# Reading the interface between a minibinder and isochorismatase

The starting design is a 78-residue helical minibinder, modelled against an isochorismatase from Pseudomonadota.

Target: MKIEKDAATLLVIDMQPKVLHPVPGHEAILANCAWLVELAEDLDVPVMFSSHYPRGLGPVSTRLLEQSPDASVLEKVHFSCVEAECLPDSDGSEQWILCGIEAHACVMLTALDLARAGKQVFVVADAIGSRSADDKALALQRMVQAGVTVVSREMVFFELLRRAGTPEFKACAGKYLQ

Starting binder: GPFSGFDEEEIEFLFFYLEMFARHFLAQGDVGSEDDIEYAESLIDDLEDLIEALRAHGKTEQAEQLAELIEKLKRKLQ

The two are predicted to dock like this:
């Protein structure tokens, strides 16, 4: 199965600087999440942010919020966004593209719950992270076993655009394919 | 302080997360960047604010644990 532009929502999980800083490679993860948010905005793919306990742990990255000023920022204290019931019930999205932190906690538990609910779930491996590389690796294995599709940022790009040479592809290729 | 008005459950959540972040930072190697210094300074500020809330809720032992973490963090930044 492939990502479909008209069926997909990008969910950016818990990209809060206070939570992010301890994650190895956090600068690259933030940049890759920003890349995904910008791509989603350019292609009219809905963007949502989750924030874990923001009253205590601070807000989602300003960099990300400024890229998608109309996106919902959903608050939770459950690890899974699905158990938190913070995702809209009437959302028509059948496909969920996940990025953010931590891969073995909020990202994985959300992915598993969405998959159990019958959604097509795509986790962006170069846009997730955990404090431990082993936890990230185990989370990816666990998500694959549950039917979650593992992708890279560029796979998202090509699956959303589908065809070389269109005006849309030409406008995006120089910006995202370096 | 900024945690004034937090209930006991919220304070226990903060204690868990801020203690974990502090211990994780202390377990890393040498402080490598200005970003690391700024992060640790922000963490110290949060820990000091949480100590105030912990004491207001009568949680003296937890407040003392965080005070020790703050001292370790400050030493690591020197």
């Amino acid at each position: 199965m492939k990502i479909e532009k008209d069926a997909a929502t990008l969910l950016v999980i818990d990209m809060q600087p206070k939570v992010l800083h301890p994650v190895p490679g956090h600068e690259a993860i933030l940049a890759n999440c920003a890349w995904l948010v910008e791509l989603a905005e350019d292609l009219d793919v809905p963007v949502m942010f989750s924030s874990h306990y923001p009253r205590g742990l601070g807000p989602v990255s300003t960099r990300l919020l400024e890229q998608s000023p109309d996106a919902s920022v959903l608050e939770k204290v459950h690890f899974s966004c699905v158990e938190a019931e913070c995702l809209p019930d009437s959302d028509g999205s059948e496909q969920w593209i996940l990025c953010g932190i931590e891969a073995h906690a909020c990202v994985m538990l959300t992915a598993l719950d969405l998959a159990r609910a019958g959604k097509q779930v795509f986790v962006v491996a170069d846009a997730i992270g955990s404090r431990s590389a082993d936890d990230k690796a185990l989370a990816l294995q666990r998500m694959v076993q549950a039917g979650v599709t593992v992708v890279s940022r560029e796979m998202v790009f090509f699956e959303l655009l589908r065809r070389a040479g269109t005006p849309e592809f030409k406008a995006c290729a120089g910006k995202y394919l370096q | 302080g900024p945690f004034s008005g937090f209930d006991e459950e919220e304070i226990e959540f903060l204690f868990f997360y801020l203690e974990m972040f502090a211990r994780h930072f202390l377990a890393q190697g040498d402080v490598g960047s200005e970003d690391d210094i700024e992060y640790a300074e922000s963490l110290i500020d949060d820990l000091e604010d949480l100590i105030e809330a912990l004491r207001a809720h009568g949680k003296t032992e937890q407040a003392e644990q965080l005070a020790e973490l703050i001292e370790k963090l400050k030493r690591k930044l020197q």

The binder's first helix lies along the target's H52, Y53, R55, G56 and L57 and reaches P22 and R131. Its second helix faces the target's K18, H21 and P22. Every structure here, and every gain, loss or lack of effect, is a computational estimate rather than a measurement.

Each candidate is built on the current lead, initially the starting design, and compared with it. Changes always name binder residues.

## The two contact helices and the scaffold

What follows from E10→H with Y39→N? E10 has a backbone hydrogen bond to the target's Y53, rests against that residue and forms a salt bridge with R55. Y39 hydrogen-bonds to the backbone of the target's K18 and lies against K18, H21 and P22.

Predicted affinity decreases. H10 keeps the Y53 contacts but loses the salt bridge, while the shorter N39 reaches only H21, gaining a hydrogen bond there. Either change could be responsible.

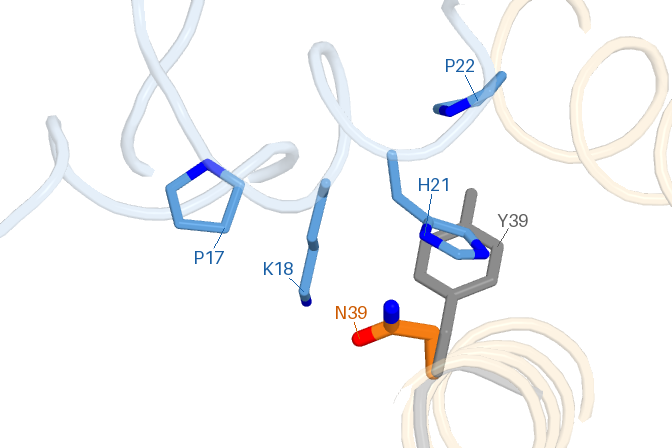
Y39→N beside the target's K18, H21 and P22, with the old side chain gray, the new one orange and target residues blue. The close-ups each come from a single predicted structure, whose polar contacts are dashed; the text goes by what most predictions agree on, which may be fewer bonds.

How does E10→Q fare with L14→I, given E10's contacts with the target's Y53 and R55, and L14's with Y53 and G56?

The result is a predicted loss. Q10 retains only the backbone hydrogen bond. I14 adds contact with the target's L57, but the binder's F21 slips off the target's K18. The missing salt bridge is again a plausible cause.

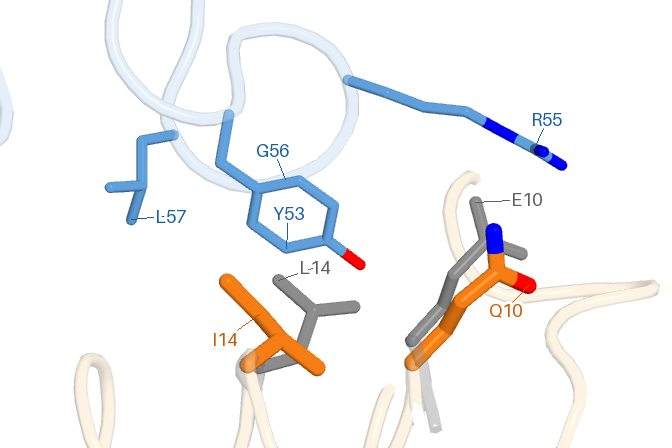
L14→I and E10→Q near the target's Y53, R55, G56 and L57.

Does I70→V matter, at a third-helix position with no consistent target contact?

It is predicted to be neutral. Valine also stays clear of the target.

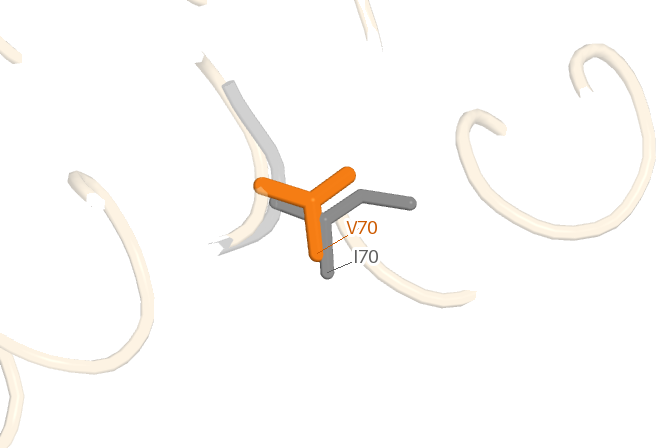
I70→V, with no target residue close enough to draw.

What if F21→E accompanies H24→D? F21 nestles against the target's K18 and V19, while H24 touches P22 and R131 and hydrogen-bonds to the P22 backbone.

The predicted loss is large, and the binder can no longer be placed reliably. Acids might seem suited to the target's lysine and arginine, but exchanging rings for charges probably sacrifices packing and makes shedding water costly.

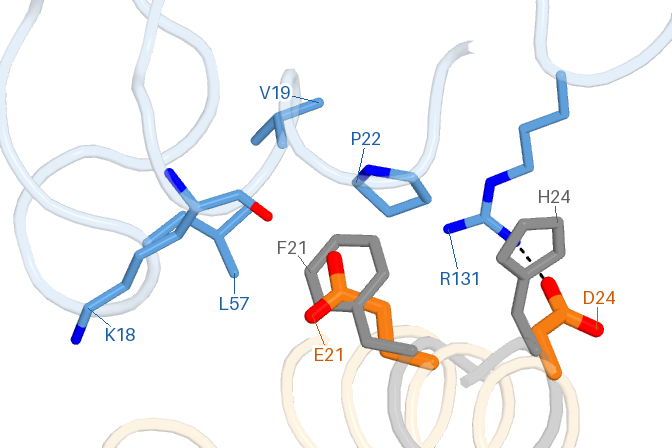
F21→E and H24→D near the target's K18, V19, P22 and R131.

What comes of D35→N with Y39→F? D35 sits near the like-charged E27 of the target, and Y39 bonds to the backbone of its K18.

The pair is predicted to diminish binding. N35 merely grazes the target's H21, H26 and E27. F39 still covers H21 and P22 but, lacking a hydroxyl, loses hold of K18, which may outweigh any relief of repulsion.

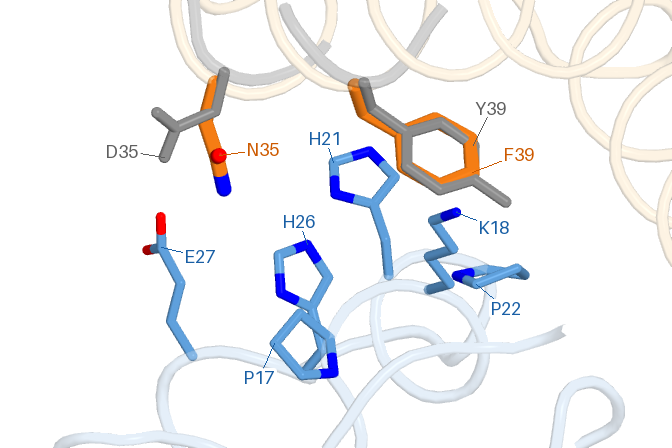
Y39→F and D35→N near the target's K18, H21, P22 and E27.

And if Y39→F is paired with D46→N, where both original residues engage the target's K18, D46 through a salt bridge?

This is predicted to be deleterious. F39 again meets only H21 and P22, and uncharged N46 hardly reaches K18. Releasing that lysine likely explains the result, though each change's share is unknown.

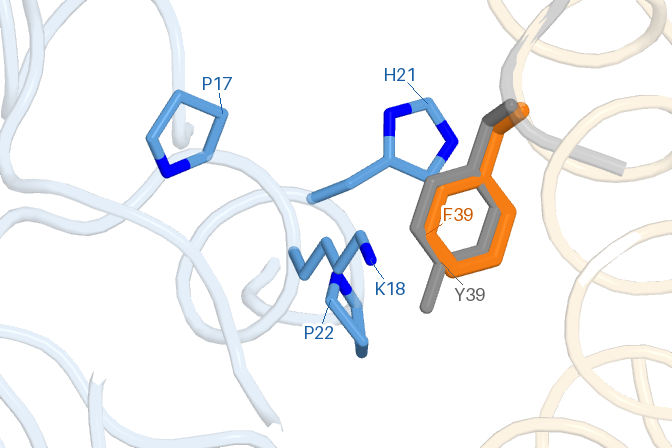
Y39→F beside the target's K18, H21 and P22.

What does Y39→K do alone, replacing the ring that spans the target's K18, H21 and P22?

Predicted affinity falls, and no dependable binding arrangement emerges. A flexible lysine probably cannot supply both the flat surface and the well-placed hydrogen bond of tyrosine, and its charge may repel K18.

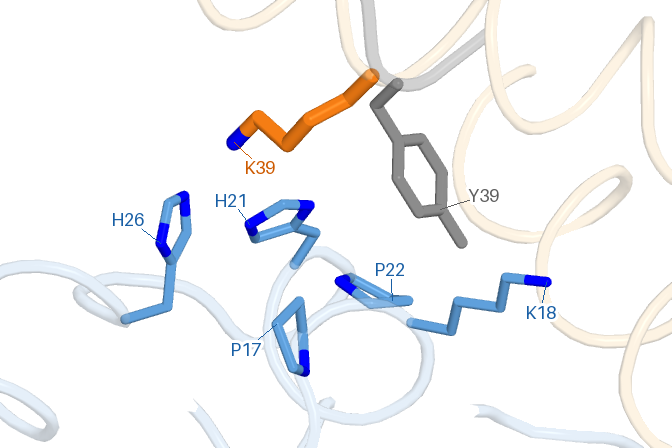
Y39→K beside the target's K18, H21 and P22.

How about Q62→N, in the third helix and away from the interface?

Predicted binding is essentially unchanged. The shorter amide makes no lasting target contact either.

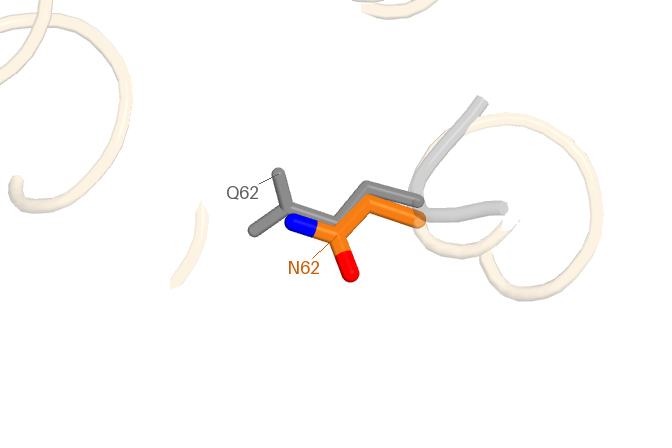
Q62→N, with no target residue near enough to show.

Do E38→A and E61→A register, when neither glutamate steadily touches the target?

Together they are predicted to be neutral. The alanines also stay out of contact, so these charges appear dispensable.

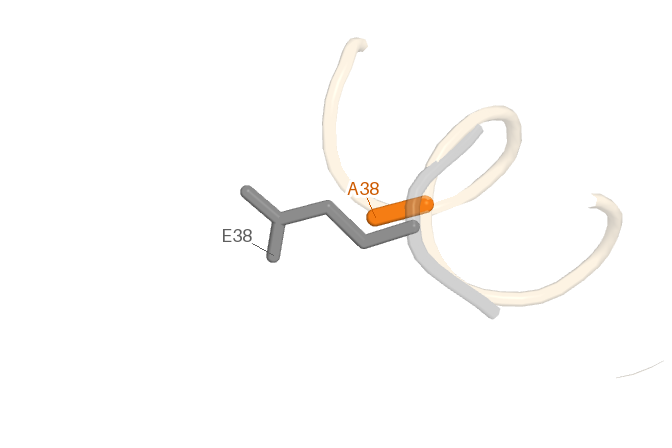
E38→A, with no target residue within drawing range.

## Around the target's Y53 and its loop contacts

What happens when E10→D comes with Y17→G? E10 engages the target's Y53 and R55, while Y17 hydrogen-bonds to H52 and leans on H52 and L57.

The combination brings a predicted loss. D10 keeps the salt bridge and backbone bond and adds a side-chain hydrogen bond to Y53, whereas G17 contacts nothing consistently. The missing tyrosine is the likelier cause, especially as glycine also tends to destabilize helices.

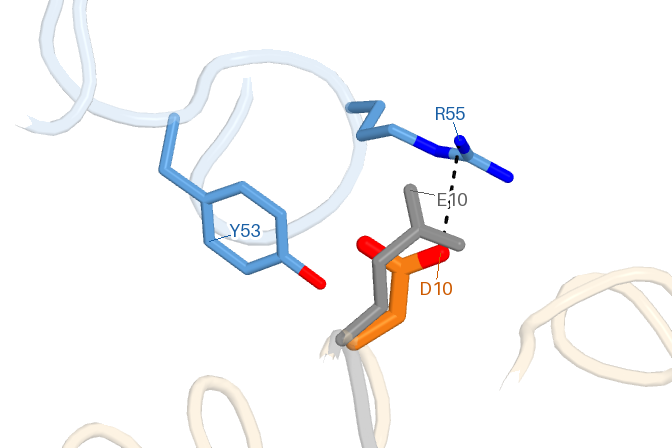
E10→D beside the target's Y53 and R55.

What is the effect of F6→W, at a loop residue resting on the target's R55?

Predicted affinity stays about level. Tryptophan extends the contact to G56, but the extra surface seems to add little.

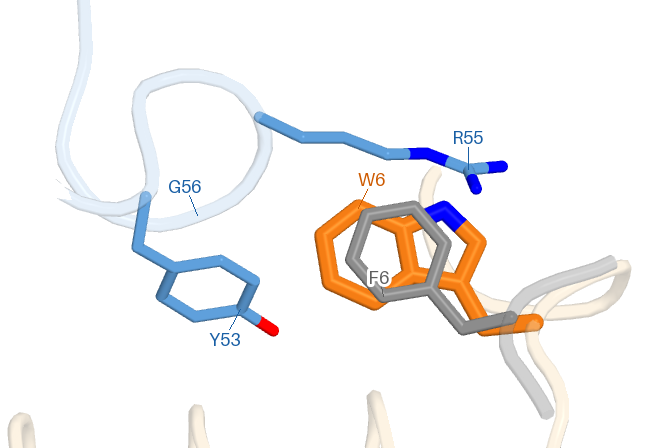
F6→W near the target's Y53, R55 and G56.

How does H24→V combine with D35→N? H24 bonds to the target's P22 backbone and touches P22 and R131, while D35 lies near its E27.

The pair is predicted to be neutral. V24 keeps only the packing against P22, and N35 again skims H21, H26 and E27. Unless the effects cancel, H24's hydrogen bond matters little, and Y39→F probably drove the earlier loss alongside D35→N.

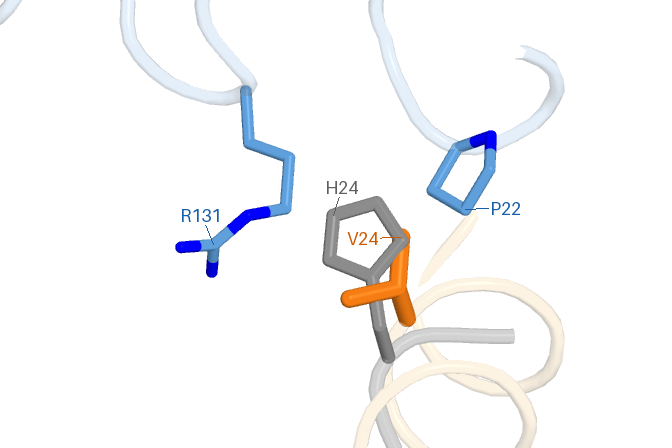
H24→V beside the target's P22 and R131.

What does E10→D do by itself, shortening the acid that meets the target's Y53 and R55?

It is predicted to boost binding, and this candidate becomes the current lead. D10 preserves the existing contacts, adds a side-chain hydrogen bond to Y53 and settles against R55. The shorter chain apparently positions its carboxylate to serve both residues. This also points to Y17→G as the cause of the earlier loss.

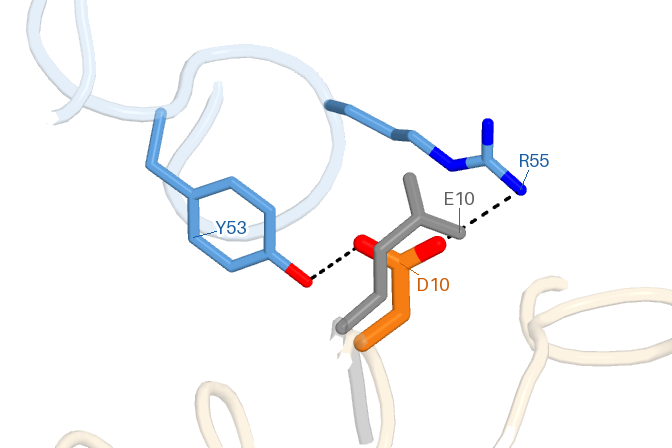
E10→D next to the target's Y53 and R55.

## From the target's K18 and H21 to R55

With D10 in place, how do F13→I and D35→S fare? In the current lead, F13 lies against the target's Y53, and D35 hydrogen-bonds to H21 while remaining near E27.

Predicted affinity increases, and both changes are carried forward. I13 maintains contact with Y53, though the binder's Y17 loses its own. S35 only brushes H21, giving up the hydrogen bond but also the charge near E27. Reduced repulsion may help, yet D35→N brought no gain in its pairings, so the credit cannot be assigned.

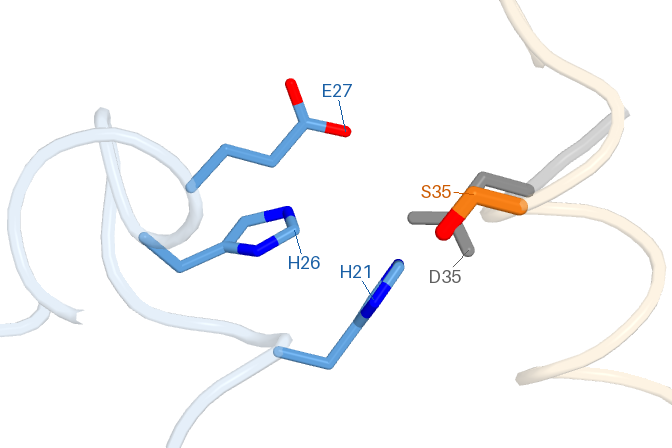
D35→S near the target's H21, H26 and E27.

Does S42→D make a difference, at a second-helix serine without regular target contact?

There is no appreciable predicted effect. Although the target's K18 is nearby, D42 forms no stable interaction with it.

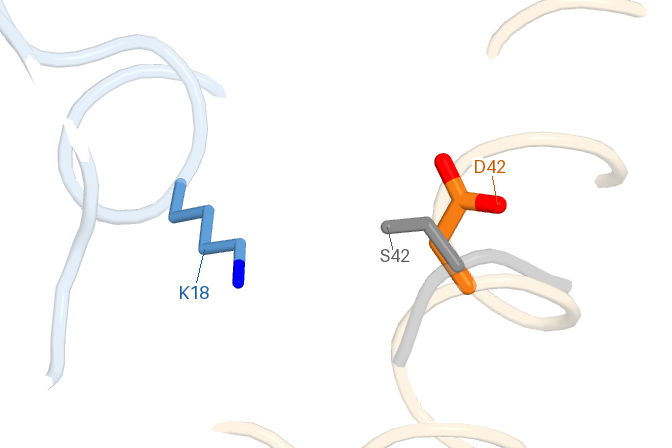
S42→D near the target's K18.

What results from F21→L with D36→N, where F21 touches the target's K18 and V19, and D36 hydrogen-bonds to its H21?

The pair is predicted to be beneficial and joins the current lead. L21 stays against K18 but leaves V19, and N36 keeps the bond to H21 without a charge. The contacts offer no clear explanation, and neither change is tested alone.

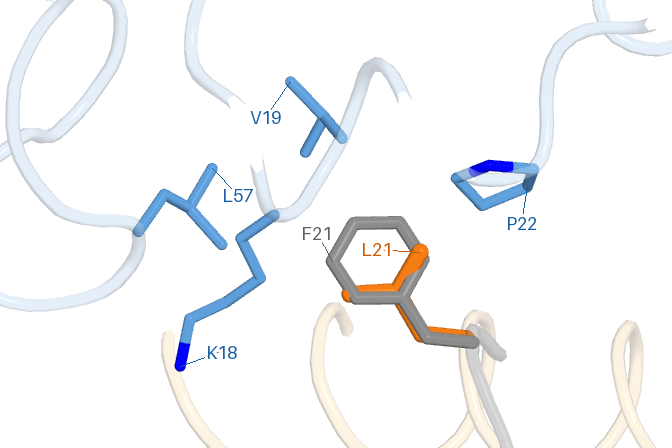
F21→L near the target's K18, V19, P22 and L57.

How does D10→S compare, given D10's hydrogen bonds to the target's Y53 and salt bridge with R55?

It gives a predicted loss. Only the backbone bond survives, probably because serine is uncharged and too short to replace the carboxylate.

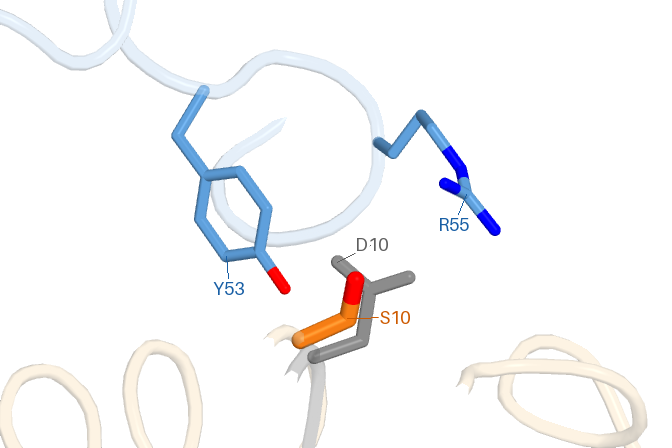
D10→S beside the target's Y53 and R55.

And what of D10→Y, which puts a ring where the acid bonds to the target's Y53 and R55?

Predicted affinity decreases. Y10 keeps the backbone bond and lies against both residues, but this packing apparently cannot replace the salt bridge and side-chain hydrogen bond.

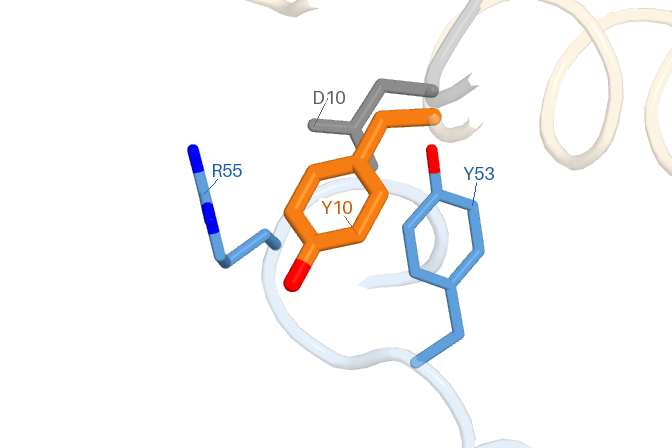
D10→Y beside the target's Y53 and R55.

## The whole interface

The best design overall carries E10→D, F13→I, F21→L, D35→S and D36→N. Its predicted gain over the start is large, and its interface is modelled with confidence.

Final binder: GPFSGFDEEDIEILFFYLEMLARHFLAQGDVGSESNIEYAESLIDDLEDLIEALRAHGKTEQAEQLAELIEKLKRKLQ

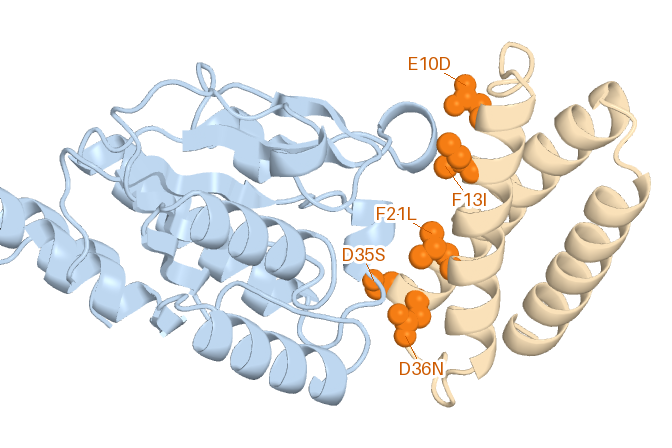
The final complex, with the target pale blue, the binder pale orange and side chains that differ from the start as orange spheres.

At the target's Y53 and R55, the predictions favor an acid at binder position 10, with aspartate ahead of glutamate. Nonpolar side chains at binder positions 6, 13 and 14 cover the surrounding surface, and the binder's Y17 supplies a ring and a hydrogen bond to the target's H52.

Around the target's K18, H21 and P22, they favor tyrosine at binder position 39, for both its ring and its hydroxyl. On evidence from paired changes, they also favor a nonpolar residue at 21, an acid at 46 and small, uncharged polar residues at 35 and 36.

The tested positions outside the interface make little predicted difference. The changes to avoid are removing the charge at binder position 10, replacing Y39, cutting Y17 back to glycine and placing acids at 21 and 24 together.